# Nanobody variants against a molybdopterin synthase sulfur carrier subunit

The target is the molybdopterin synthase sulfur carrier subunit from Xanthomonadales.

Target sequence: MSVTVTVLYFASLREAAGIEREQVQTAAADLRALYAELDARHGLRWPSQRLRVAVDGAFVGWDDALREGSEVVFIPPVSGG

Starting nanobody, numbered sequentially along the chain: EVQLVESGGGLVQAGGSLRLSCAASGFTGIFDTMDWYRQAPGKQRVVVASIMISGRTAYSNSVKGRFTISRDNAKNTVYLQMNSLKPEDTAVYYCAAGYYDPSTGIYPDYWGQGTQVTVSS

Structure prediction before any mutation:
Amino acid sequence: MSVTVTVLYFASLREAAGIEREQVQTAAADLRALYAELDARHGLRWPSQRLRVAVDGAFVGWDDALREGSEVVFIPPVSGG
Amino acid sequence: EVQLVESGGGLVQAGGSLRLSCAASGFTGIFDTMDWYRQAPGKQRVVVASIMISGRTAYSNSVKGRFTISRDNAKNTVYLQMNSLKPEDTAVYYCAAGYYDPSTGIYPDYWGQGTQVTVSS
């Protein structure tokens, strides 16, 4: 079963993707799988372990399921060192 | 040298409000991300809120609906409006900011020294 989400890219991710946002129809089971699909498509270069992800303005887990019509934001790293 | 300086912390009763500010100096660009983190006694530092250069925001579930992050790019300043404060919000609050430099591929990040927020019951 596929869902459609809106994906937003910032900073290094926006540079890699060449776009700031896109609608994505996907069968990905969770956010980790969605990111892997988009990394393969765009060459995003950051492993998900280096990023944070938010859905509809709330930080979520990488193993959380996608929700139809949601806004997914991948947030580039602010490292502690 | 880039420096981040937090202000606005203090002691407040439960149900009260505080507004934190974090001003950056020594940086002439616009940060890609600005964040607030907090560290309660004996706990790990955790993210509370983020605001991107576009104005898009994200919050931890524990503060969503009570806290509002905002930024003023002209002043290189990020704010955290903290409403309906609870004793569990007691922590040192840290400002952080990041800037991606595509010419070098470097993504340096910057941290403030922290400001104490104490919420009494």

All structures and binding effects described here are computed, and none is measured.

## CDR3 and the surface around target Phe59

The first variant is D32N/S50M/Y107L/D109N. In the starting binder, Asp32 rests on target Ala11, Ser50 grazes target Phe59, Tyr107 lies against target Pro76 and Pro77, and Asp109 hydrogen-bonds to target Ser79. The prediction is that this variant probably binds less strongly, so the starting design remains the incumbent. No reliable bound structure emerges, and the four effects cannot be separated.

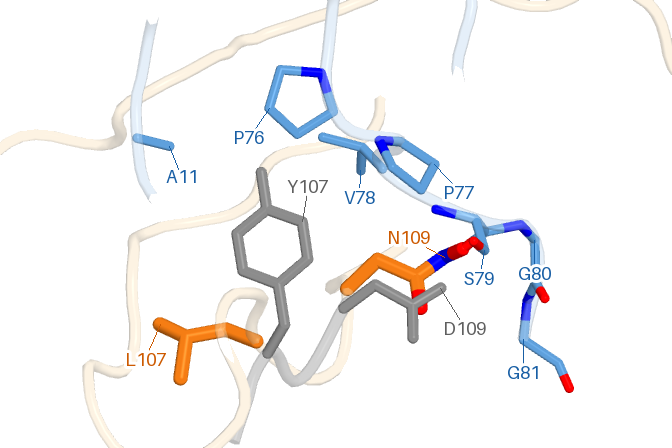
D109N and Y107L near target Ala11 and Pro76 to Gly81, with old side chains gray, new ones orange and target residues blue. These views use one predicted model apiece and draw its polar contacts as dashes; the text goes by what most predictions agree on, which may be fewer bonds.

G98A adds a methyl group at a CDR3 position with no lasting target contact. In predicted binding, the variant is improved, and it becomes the incumbent. Ala98 only brushes target Val78, so the gain may come from a stiffer loop as well as from packing.

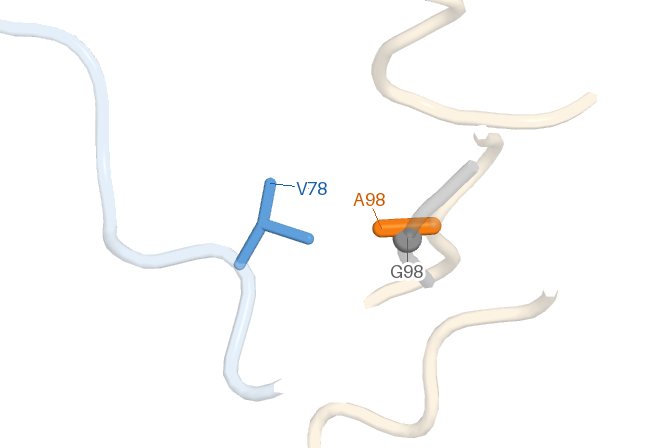
G98A beside target Val78.

A58T changes a CDR2 alanine that sits against target Phe59. The variant is expected to show much weaker binding than the incumbent and is dropped. It cannot be placed reliably on the target, perhaps because a hydroxyl group is poorly accommodated beside the aromatic ring.

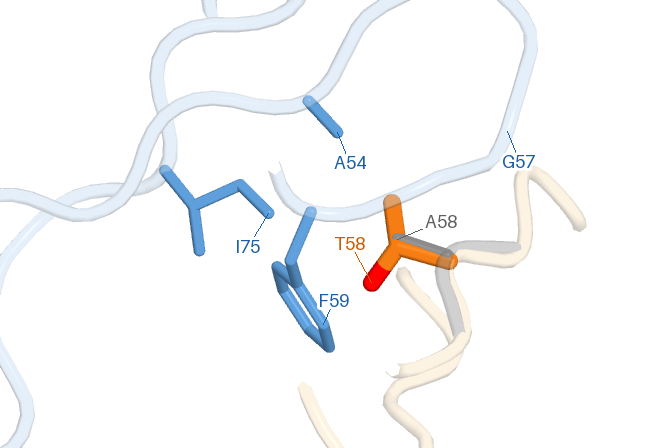
A58T overlaid on the incumbent's pose, with target Ala54, Gly57, Phe59 and Ile75.

Y107D replaces the CDR3 tyrosine lying against target Pro76 and Pro77. Once it is introduced, the modelled interaction strengthens greatly, and the mutation is kept. Asp107 hydrogen-bonds to both the backbone and side chain of target Ser12, in a helix. Binder Asp32 also gains a salt bridge to target Arg14, while binder Ser50 loses a hydrogen bond to target Arg52. A short hydrogen-bond acceptor seems to anchor the loop better than a ring on the prolines.

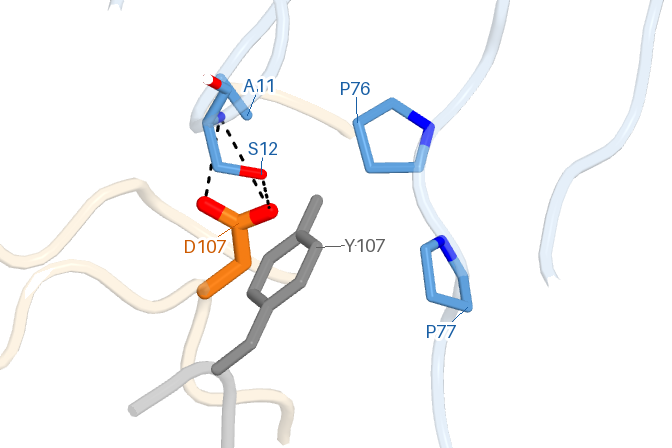
Y107D with target Ala11, Ser12, Pro76 and Pro77.

## CDR2 and the contacts around target Ser12

D32I/D35V/R56K/D107N alters four charged binder residues. Asp32 pairs with target Arg14, Asp35 grazes target Val78, Arg56 pairs with target Glu71, and Asp107 holds target Ser12. In this model, the combination appears to leave the binder far worse at binding, and it is discarded. No dependable complex is obtained. Removing three carboxylates may cost important polar contacts, although no single mutation can be blamed.

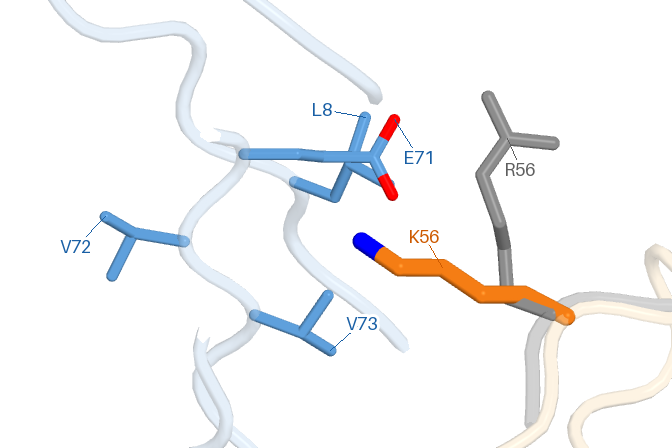
R56K overlaid on the incumbent's pose, with target Leu8, Glu71, Val72 and Val73.

I53M changes a CDR2 residue in only light contact with target Phe10 and Arg14. The variant is predicted to bind far less strongly and is not kept. Met53 makes no lasting contact, binder Ser54 leaves target Phe10, and binder Asp107 loses its packing and backbone hydrogen bond at target Ser12. The branched isoleucine may therefore help position the surrounding loops.

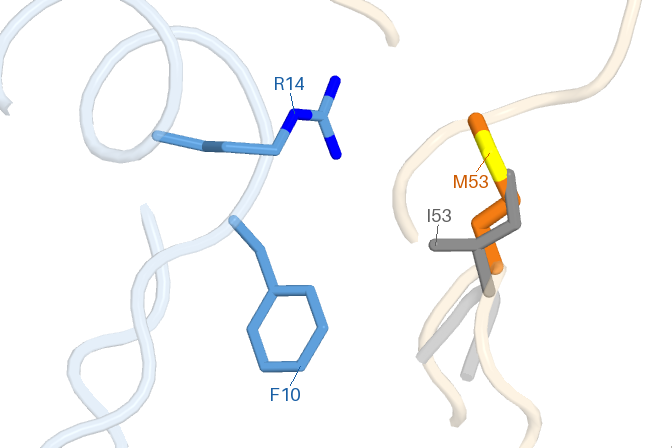
I53M with target Phe10 and Arg14.

Y59R replaces a CDR2 tyrosine whose backbone hydrogen-bonds to the backbone of target Gly57 and Phe59. In computed binding, the variant is impaired, so tyrosine stays. Arg59 preserves those bonds and adds contact with target Ala58, but binder Lys64 loses its hydrogen bond to the backbone of target Asp56. The added positive charge may displace that lysine.

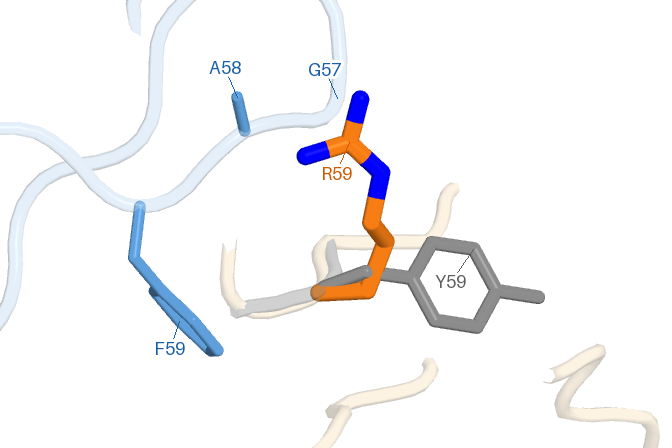
Y59R with target Gly57, Ala58 and Phe59.

S50A/S54R/T57I/D107G spans CDR2 and CDR3. Binder Ser50 and Thr57 skim target Phe59 and Gly57 respectively, Ser54 rests on target Phe10, and Asp107 bonds to target Ser12. The variant is expected to show far weaker binding than the incumbent and is set aside. Ala50 settles against target Phe59, and Arg54 pairs with target Glu20 but approaches the like-charged target Arg14. Gly107 loses hold of the target, and binder Asp32 releases target Ala11 and Arg14. Together, the losses plausibly outweigh the new contacts.

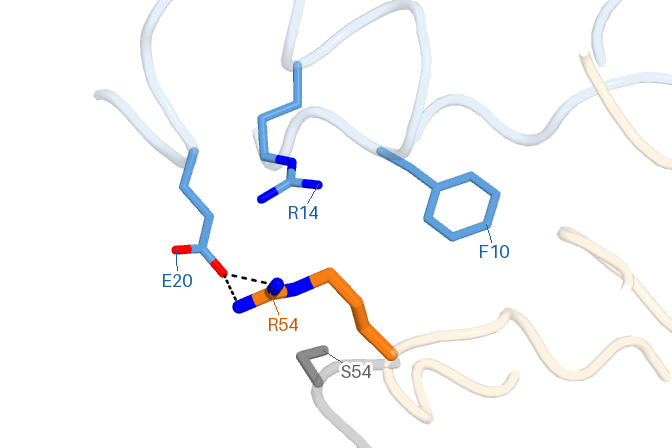
S54R with target Phe10, Arg14 and Glu20.

D107H changes only the binder aspartate that bonds to target Ser12. With histidine in place, the predicted interaction weakens sharply, and aspartate is retained. His107 merely brushes that serine and forms no hydrogen bond to it, suggesting that the site depends on a compact carboxylate.

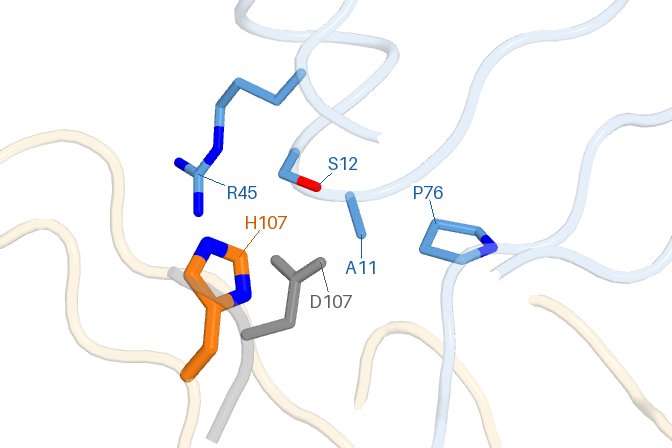
D107H with target Ala11, Ser12, Arg45 and Pro76.

D32Y/S54T/Y59F/D107L alters the binder's partners for target Arg14, Phe10, the Gly57 and Phe59 backbone, and Ser12, in that order. The model leaves this binder much worse at binding, and the incumbent stands. The bound arrangement is uncertain. Leucine cannot reproduce the side-chain hydrogen bonds of binder Asp107, but the other mutations may also contribute.

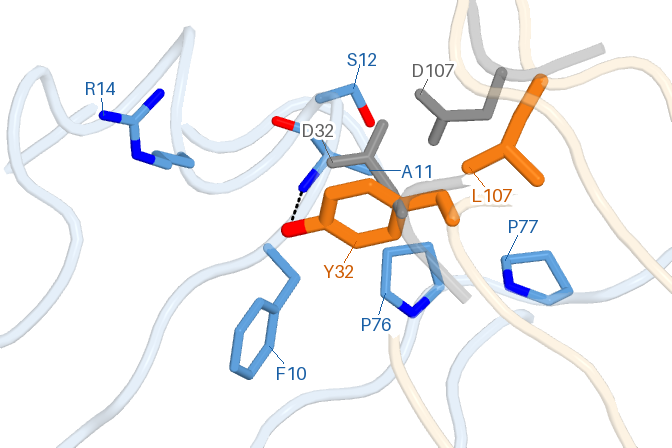
D107L and D32Y with target Phe10, Ala11, Ser12, Arg14, Pro76 and Pro77.

## The target's C-terminal tail and Phe10 loop

D109S replaces a CDR3 aspartate that lies against target Val78 and hydrogen-bonds to target Ser79. Binding-wise, the variant is predicted to be improved, and it becomes the incumbent. Ser109 keeps the valine contact and the bonds to both backbone and side chain of target Ser79. A neutral hydroxyl may do the same job while shedding water more easily than a carboxylate.

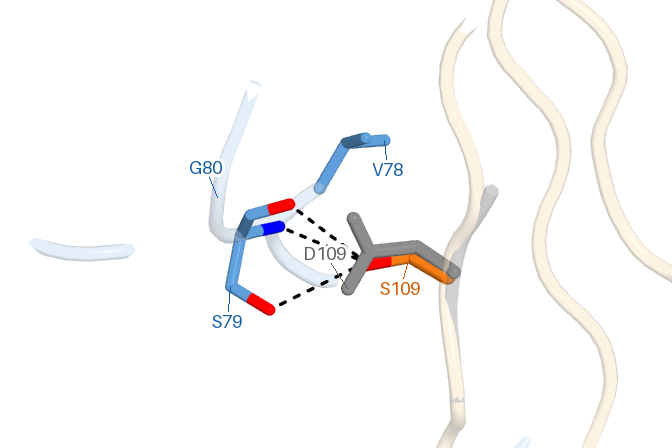
D109S with target Val78, Ser79 and Gly80.

S54R, now alone, replaces the CDR2 serine resting on target Phe10. Its binding is expected to be about on par with the incumbent's, and it is not adopted. Arg54 trades the ring contact for a salt bridge to target Glu20, apparently an even exchange.

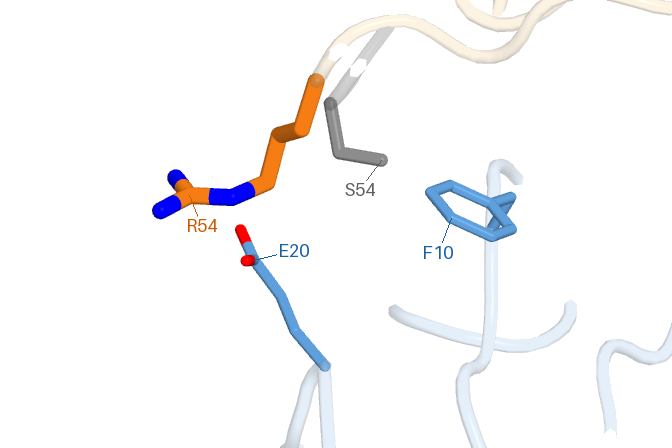
S54R with target Phe10 and Glu20.

D32P/D35K/I53L/S54G affects CDR1 and CDR2. In the incumbent, Asp32 and Asp35 form salt bridges with target Arg14 and Arg52, while Ile53 and Ser54 lean on target Phe10. Once these mutations are introduced, the computed interaction weakens severely, and none is kept. There is no trustworthy structure to inspect, but lost salt bridges, charge repulsion and altered loop shape are all possible causes.

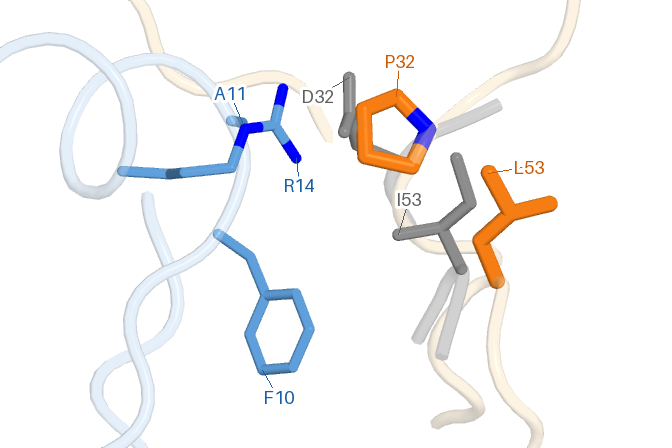
D32P and I53L overlaid on the incumbent's pose, with target Phe10, Ala11 and Arg14.

## The nonpolar surface at target Phe59, Ile75 and Val78

A58V enlarges the binder alanine against target Phe59. In this model, it appears to leave binding little better or worse, and the incumbent is unchanged. Val58 additionally reaches target Ala54, Gly57 and Ala58, without evident benefit. Because valine resembles threonine in shape, the earlier A58T penalty more likely reflects polarity than size.

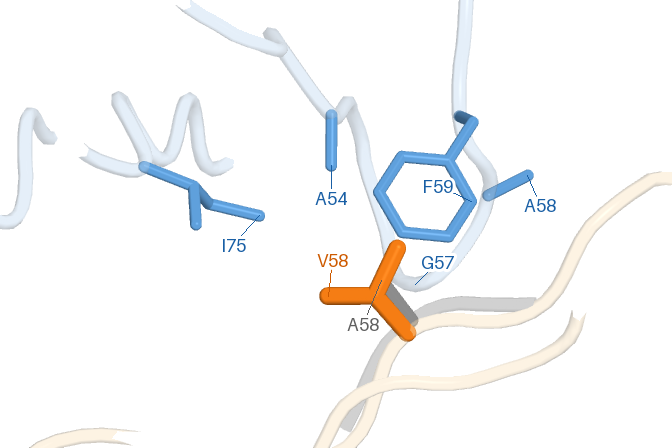
A58V with target Ala54, Gly57, Ala58, Phe59 and Ile75.

D32W replaces the CDR1 aspartate that touches target Ala11 and pairs with target Arg14. By prediction, the variant probably binds less strongly, so aspartate stays. Trp32 spreads over target Phe10, Ala11, Ile75 and Pro76, but the salt bridge disappears. Binder Met52 and Ile53 lose contact with target Ile75 and Phe10 respectively, and binder Asp107 loses its bond to the backbone of target Ser12. The bulky ring seems to gain contact at its neighbors' expense.

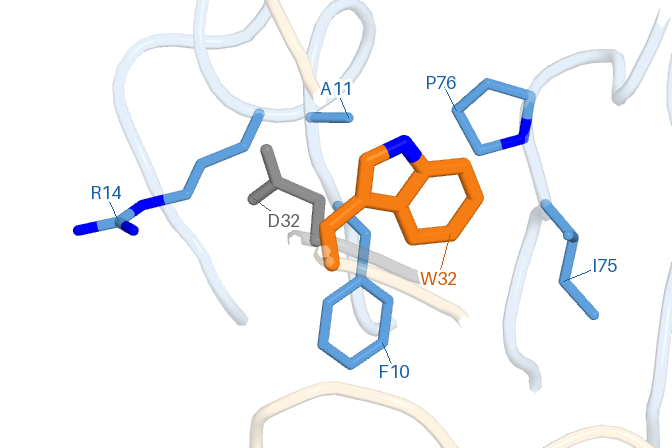
D32W with target Phe10, Ala11, Arg14, Ile75 and Pro76.

T33I/A58V/A98I/P108Y involves all three CDRs. Binder Thr33 grazes target Ile75, binder Ala58 sits on target Phe59, and binder Ala98 and Pro108 have no persistent target contact. In modelled binding, the variant is improved, and all four mutations are carried forward. Ile33 covers target Ile75 and Pro76, Ile98 meets target Pro76 and Val78, and Val58 repeats its broader contacts, while Tyr108 stays unengaged. In the framework, Tyr37 gains contact with target Val78 and Val47 leaves target Arg52. Fuller hydrophobic packing is a likely explanation, though no one mutation can be credited.

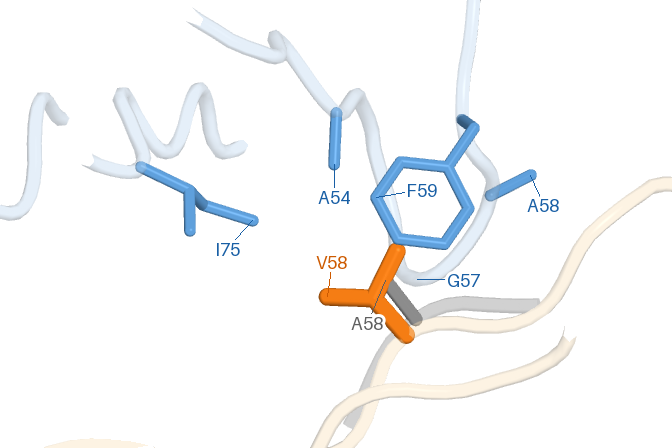
A58V in the combined variant, with target Ala54, Gly57, Ala58, Phe59 and Ile75.

S50K/S54D/I98W/D107R changes four contacting binder residues. Ser50 hydrogen-bonds to target Arg52, Ser54 touches target Phe10, Ile98 lies on target Pro76 and Val78, and Asp107 holds target Ser12. The variant is expected to show far weaker binding than the incumbent and is rejected. Its placement is unresolved. Lysine near an arginine, crowding by tryptophan and loss of the serine anchor could each contribute.

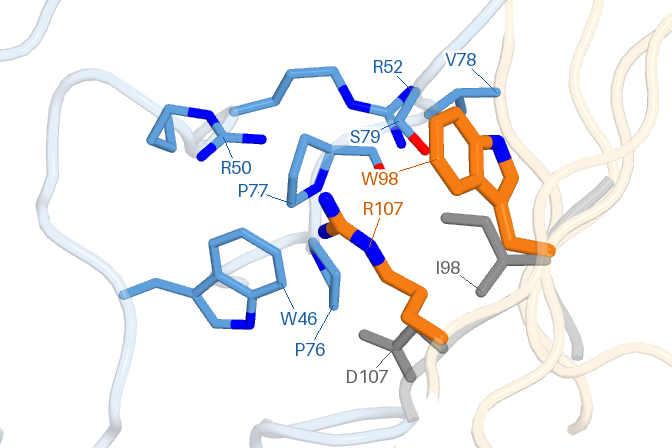
D107R and I98W overlaid on the incumbent's pose, with target Trp46, Arg50, Arg52 and Pro76 to Ser79.

## The whole interface

The best design overall differs from the start by T33I/A58V/G98I/Y107D/P108Y/D109S and is predicted to bind far more strongly.

Final sequence: EVQLVESGGGLVQAGGSLRLSCAASGFTGIFDIMDWYRQAPGKQRVVVASIMISGRTVYSNSVKGRFTISRDNAKNTVYLQMNSLKPEDTAVYYCAAIYYDPSTGIDYSYWGQGTQVTVSS

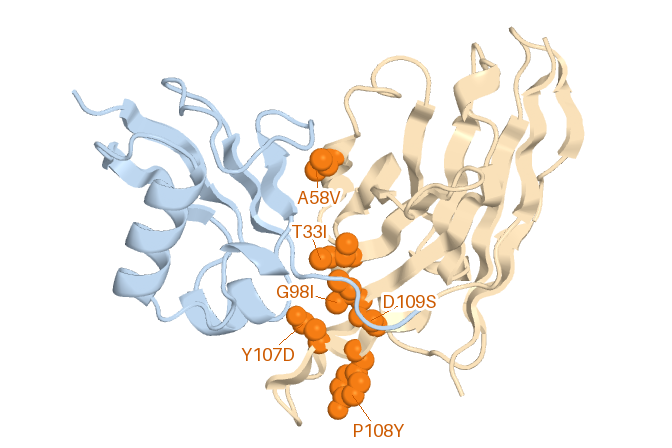
The final complex, with the target pale blue, the binder pale orange and side chains that differ from the start as orange spheres.

The predictions favor a binder that combines well-placed polar anchors with aliphatic packing. The clearest preference is aspartate at binder position 107, hydrogen-bonded to target Ser12. Neutral serine suits position 109, which holds the target's tail together with binder Trp111. Isoleucines at 33 and 98, covering target Ile75, Pro76 and Val78, are favored as part of a combination, and position 58 accepts alanine or valine against target Phe59.

The modelled interface also retains binder Asp32, Asp35 and Arg56 opposite target Arg14, Arg52 and Glu71, although the latter two are never mutated alone. Binder Ile53 and Tyr59 are best preserved, apparently because they support other residues' contacts, whereas position 54 tolerates serine or arginine. The predictions disfavor giving up the carboxylate at 107, placing threonine at 58, or introducing tryptophan at 32, methionine at 53 or arginine at 59.